Mutating a minibinder against the urease accessory protein UreE

The target, bacterial UreE, has the sequence: MIVEEIQGNIANLSNSEKQKHVEKVYLENSDLVKRIQRVVTDHGTEIGIRLKQPIDLQYGDILYADDHNMIIVDVNSEDLLVIQPRTLQEMGDIAHQLGNRHLPAQFTETEMLVQYDYLVEDLLKSLGIPYVREDRKVNKAFRHIGHSHD

The starting binder, 93 residues long, has the sequence: GVEEQLAQMAEVEELLVRLLGVSRKSPEFKRLLAEVKSYLPPEVMKNQLRSRALNGKVDERFLARVLRHAFPGVSEERQRETARRIMERARAQ

Backbone model:
Amino acid sequence: MIVEEIQGNIANLSNSEKQKHVEKVYLENSDLVKRIQRVVTDHGTEIGIRLKQPIDLQYGDILYADDHNMIIVDVNSEDLLVIQPRTLQEMGDIAHQLGNRHLPAQFTETEMLVQYDYLVEDLLKSLGIPYVREDRKVNKAFRHIGHSHD
Amino acid sequence: GVEEQLAQMAEVEELLVRLLGVSRKSPEFKRLLAEVKSYLPPEVMKNQLRSRALNGKVDERFLARVLRHAFPGVSEERQRETARRIMERARAQ
């Protein structure tokens, strides 16, 4: 099977539209940016992904759908440092320092997420900034700020 | 204890080397995968191992994560060394 276009995302489906048999392709975060790749579903189906448009894959993307079945993108968990600053000043400080080191990050309302690196962990310890090391699914690829497909 | 976890980690090393050395289409792949999964407490790690093994994306960093979750009583140094050795042995097959 060759997939050239994303059919949509499960976040935009009604509950009735989700009542299909689901096969999943579990992607690593680094694979979300690959427009051309060969993958195997959790049911053993071989899929060639060859996207015509310069877009990233993300959690919930629909690769195939018919009346009874769909194949969706899921993500494997990432080994993260979940940084939990206590104040805006702490958030500003750590975000500026890690940004200066060119480390990609994602943010929730209260957290800064980066992929685990022992040097970053050592920095956080030295600054006394609270964090946990956690396995978590990350729905979108880690990319540098301002970087896009050309 | 630690002694028991070290023995179990040695068993898992053998299973992982064998798993990575067989065809993904073989009957042995499914059996070996099930045996390794019996040592993995988090369901997320079981699904990720299956996905990575099916897609040829098992690497040393991932194996170190697996061993850390399965055998937390064993030092991180030993977990990383074992992960490195698994990959070395699997590539030699």

The site is made largely of strands and loops. It combines acidic target residues (E28, D31, D79, D135) with polar N76 and S77, basic R133 and several tyrosines, and the binder faces it mainly with helices 3, 4 and 5. All structures here are computed models, and all binding outcomes are predictions drawn from them, not measurements.

Predicted binding of the target improves after Q48H. In helix 3, Q48 rests against target N76 and hydrogen-bonds to target S77. Histidine keeps the N76 contact but trades S77 for target E28, which it both packs against and hydrogen-bonds to. A flat, polar ring plausibly suits this spot, and the variant becomes the running best.

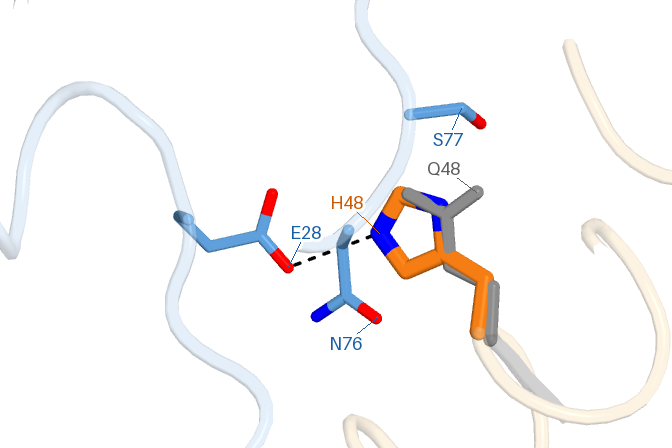
Q48H beside target E28, N76 and S77, with the old side chain in gray, the new one in orange and target residues in blue. Each close-up shows one of several predicted models, with close polar atoms joined by dashes; the text follows the consensus of the predictions, so the two can differ.

S51R is expected to weaken binding greatly. The serine in helix 3 hydrogen-bonds to target N76 and the backbone of target Y26. With the much larger arginine, the binder finds no reliable placement, so there are no new contacts to interpret. The mutation is set aside.

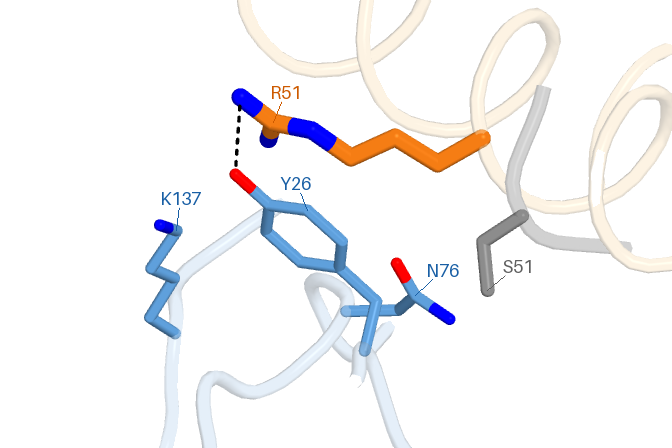
S51R with target Y26, N76 and K137.

If V44E+R68F is engineered into the binder, the target is predicted to find it an essentially unchanged partner. In helix 3, E44 hydrogen-bonds to target S77, which valine only grazes. In helix 4, F68 gives up salt bridges to target D79 and D135, but replaces a like-charge approach to target R133 with packing. Elsewhere, binder R80 meets target Y118, binder E76 nears the like-charged target E121, and binder R65 loses a hydrogen bond to S77. Gains and losses may cancel, and the running best stands.

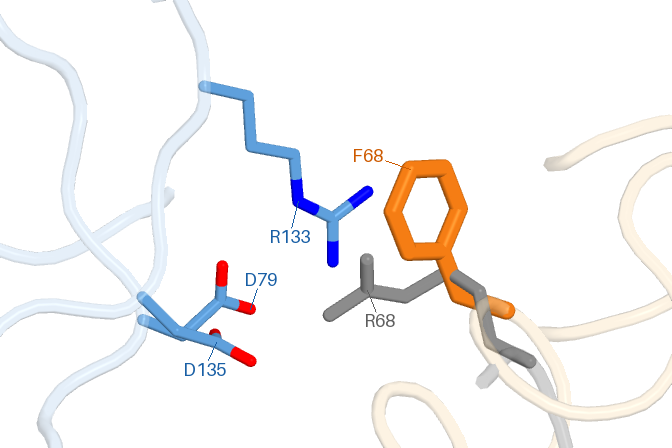
R68F with target D79, R133 and D135.

Carrying R68F alone, the binder is severely impaired in predicted binding relative to the running best. The salt bridges to target D79 and D135 are no longer possible, and the modeled complex is uncertain. Comparison with the previous variant suggests that E44 makes this loss tolerable. R68 stays.

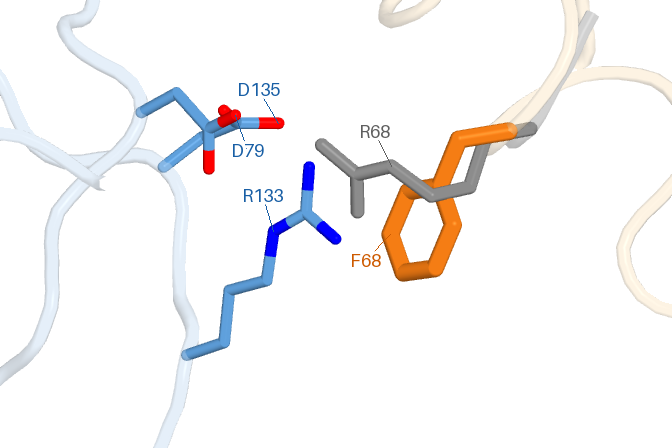
R68F as a single mutation, with target D79, R133 and D135.

S51R+R68F yields a binder predicted to grip the target far less firmly than the running best. Serine's hydrogen bonds and arginine's salt bridges are removed together, and no dependable complex emerges. Neither mutation compensates for the other, and the pair is dropped.

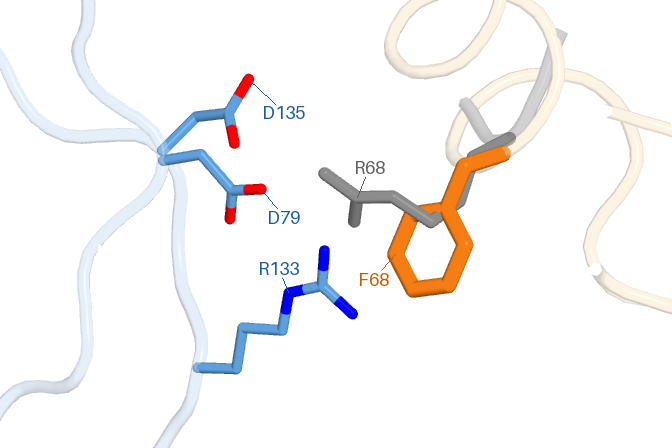
R68F with target D79, R133 and D135, the variant overlaid on the earlier design's pose.

With M45K+R52K, binding is expected to fall sharply. In helix 3, M45 only brushes target D135, whereas R52 lies against target E28 and forms a salt bridge with it. Lysine keeps the charge but lacks arginine's broad guanidinium group, which may matter here. The variant has no trustworthy placement, however, and is discarded without either mutation being singled out.

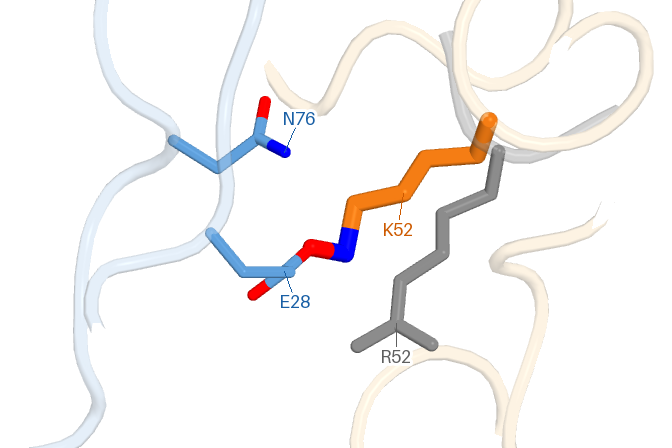
R52K with target E28 and N76.

Modeled binding deteriorates after N47R+E76W. In helix 3, R47 turns a marginal contact with target Y26 into packing. In helix 5, W76 lies against target Y116 and R133 but forfeits the salt bridge to R133. The added packing may not repay that loss, though the two mutations are not separated. Neither is kept.

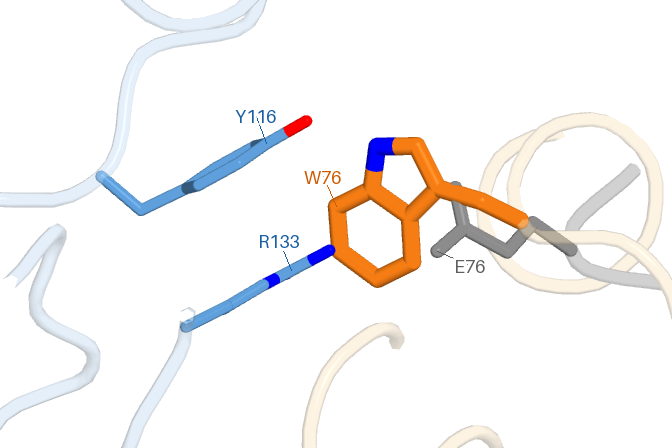
E76W with target Y116 and R133.

The prediction for R50I+L54A is much weaker binding. In the running best, these helix 3 residues only skim the target, R50 at Y26 and D42, and L54 at V40 and T41. Such light contacts do not explain why the variant cannot be placed reliably. It is not carried forward.

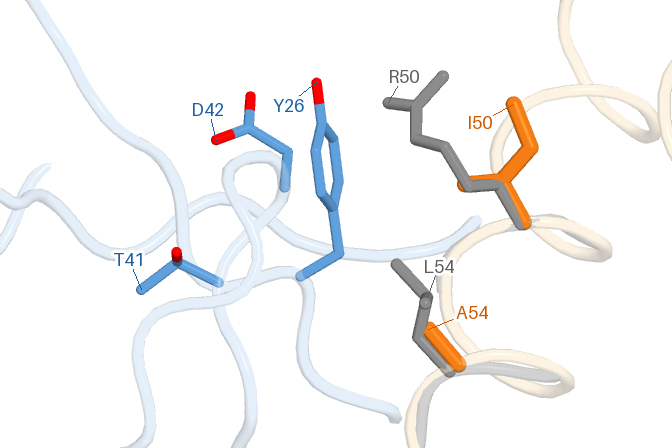
R50I+L54A with target Y26, T41 and D42, the variant overlaid on the earlier design's pose.

If K57Y is introduced, the target is expected to find the binder a far looser partner. K57, in a binder loop, forms a salt bridge with target D31 that neutral tyrosine cannot make. That loss may be why the model settles on no clear arrangement, and the lysine stays.

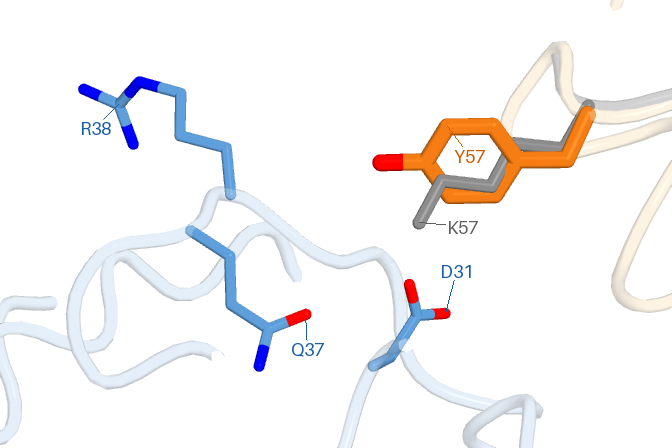
K57Y with target D31, Q37 and R38, the variant overlaid on the earlier design's pose.

Carrying V44E+S51R, the binder is improved in predicted binding over the running best. E44 again hydrogen-bonds to target S77, while R51 packs against target Y26 and retains a hydrogen bond to target N76. Binder N55 loses its bond to the backbone of target V40, and binder R65 loses one to S77. Since S51R alone does so poorly, arginine appears to need E44, perhaps to anchor helix 3 or balance its charge. The running best is now Q48H+V44E+S51R.

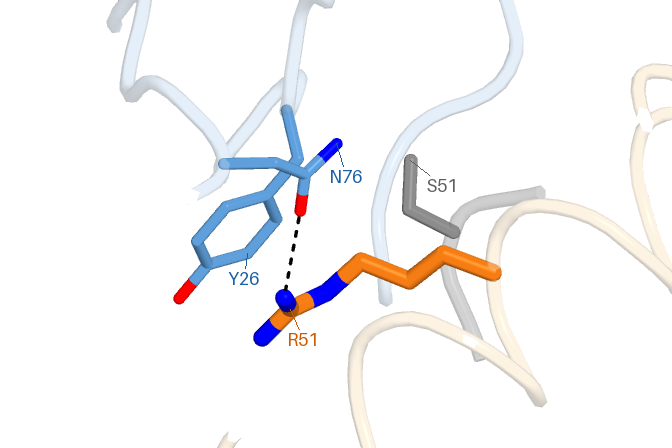
S51R with target Y26 and N76.

R65Y+E76D yields a binder with a much weaker computed grip. From helix 4, R65 hydrogen-bonds to the backbone of target S77, packs against target D79 and pairs with target D135. Tyrosine removes the positive charge from this acidic patch, while aspartate shortens the side chain facing target R133. No credible complex results, and the pair is rejected.

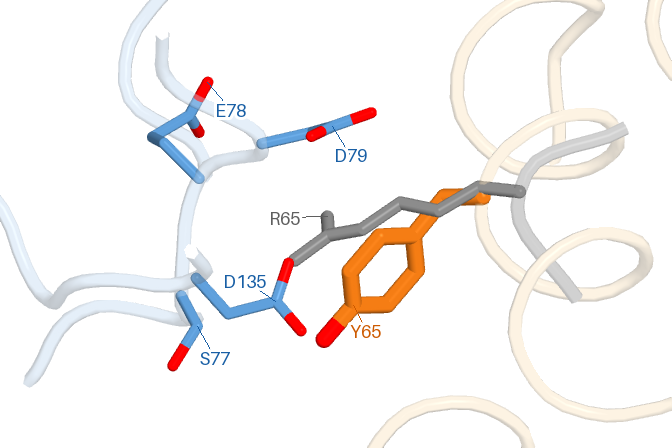
R65Y with target S77, E78, D79 and D135.

With R65S+E76D, binding is expected to drop far below that of the running best, which is retained. S65 makes no lasting contact with the target, whereas D76 preserves the salt bridge to target R133 and remains near target E121. Loss of R65 is therefore the likelier cause in both variants, although E76D is never tested alone.

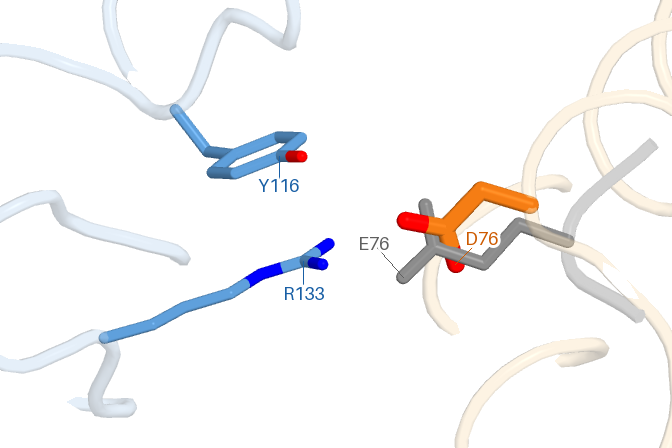
E76D with target Y116 and R133.

Predicted binding deteriorates after E44Q+E76F. Q44 still hydrogen-bonds to target S77 but carries no charge. F76 packs against target Y118 and avoids the like-charge approach to target E121, at the price of the salt bridge to target R133. As with tryptophan, a ring seems a poor exchange for that bridge, though neutralizing position 44 may also contribute. Both glutamates stay.

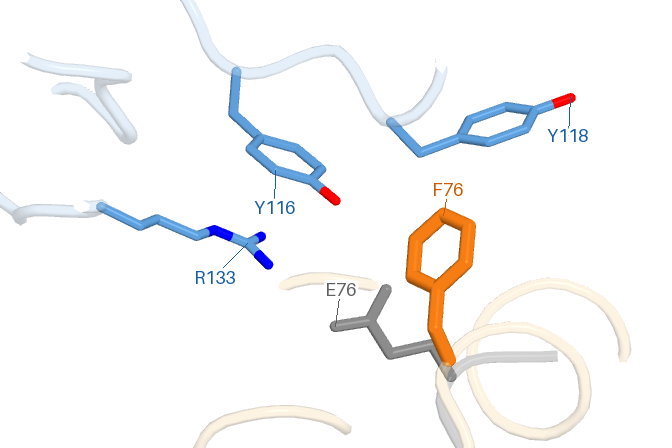
E76F with target Y116, Y118 and R133.

R51K is predicted to weaken binding greatly. R51 both lies against target Y26 and hydrogen-bonds to target N76, and lysine, with no flat guanidinium group, may be unable to do both. The variant's placement is too uncertain to confirm this, but positive charge alone appears insufficient. Arginine is retained.

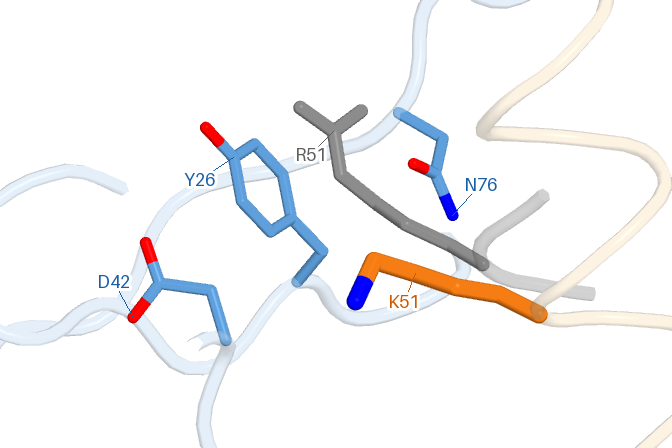
R51K with target Y26, D42 and N76.

If R68F+Q79R is engineered into the binder, the target is predicted to find it a tighter partner. In the running best, R68 no longer bridges to target D79 and D135, and instead presses against the like-charged target R133. F68 keeps that packing without the repulsion, which may be why it fits here. In helix 5, Q79 has no stable target contact, and R79 comes near R133, an approach that does not explain a gain. Binder R65 adds packing with target E78 and binder E76 with target Y116, while binder K57 loses its bridge to target D31. Both mutations are kept, and neither can take sole credit.

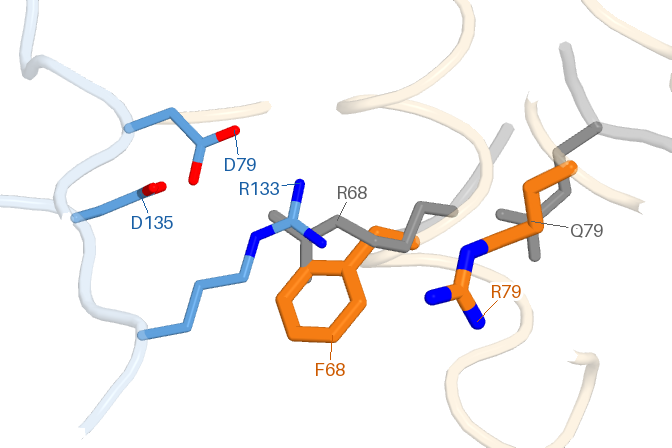
R68F+Q79R with target D79, R133 and D135.

The best design overall carries V44E+Q48H+S51R+R68F+Q79R and is predicted to bind far better than the start, through a confidently modeled interface. Its sequence is: GVEEQLAQMAEVEELLVRLLGVSRKSPEFKRLLAEVKSYLPPEEMKNHLRRRALNGKVDERFLARVLFHAFPGVSEERRRETARRIMERARAQ

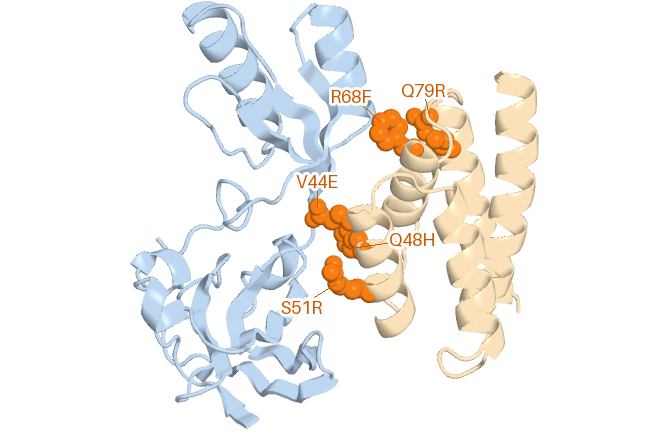
The final complex, with the target in pale blue, the binder in pale orange and side chains that differ from the start as orange spheres.

Against this target, the predictions favor a helix 3 whose side chains combine packing with polar bonds: H48 at target E28 and N76, R52 at target E28, and R51 at target Y26 and N76, provided binder E44 accompanies it. In helix 4, they favor R65 reaching across target S77, E78, D79 and D135, with H69 also bonding to D135. In helix 5, they favor an acidic residue at 76 paired with target R133, while R80 rests on target Y118. F68 suits target R133 in the company of binder E44, R51 and R79.

The predictions disfavor R51 or F68 without E44, lysine at 51 and tyrosine at 57. On the less direct evidence of paired mutations, they also discourage replacing R52 or R65, putting an aromatic ring at 76, and assuming that lightly contacting residues such as R50 and L54 are free to change.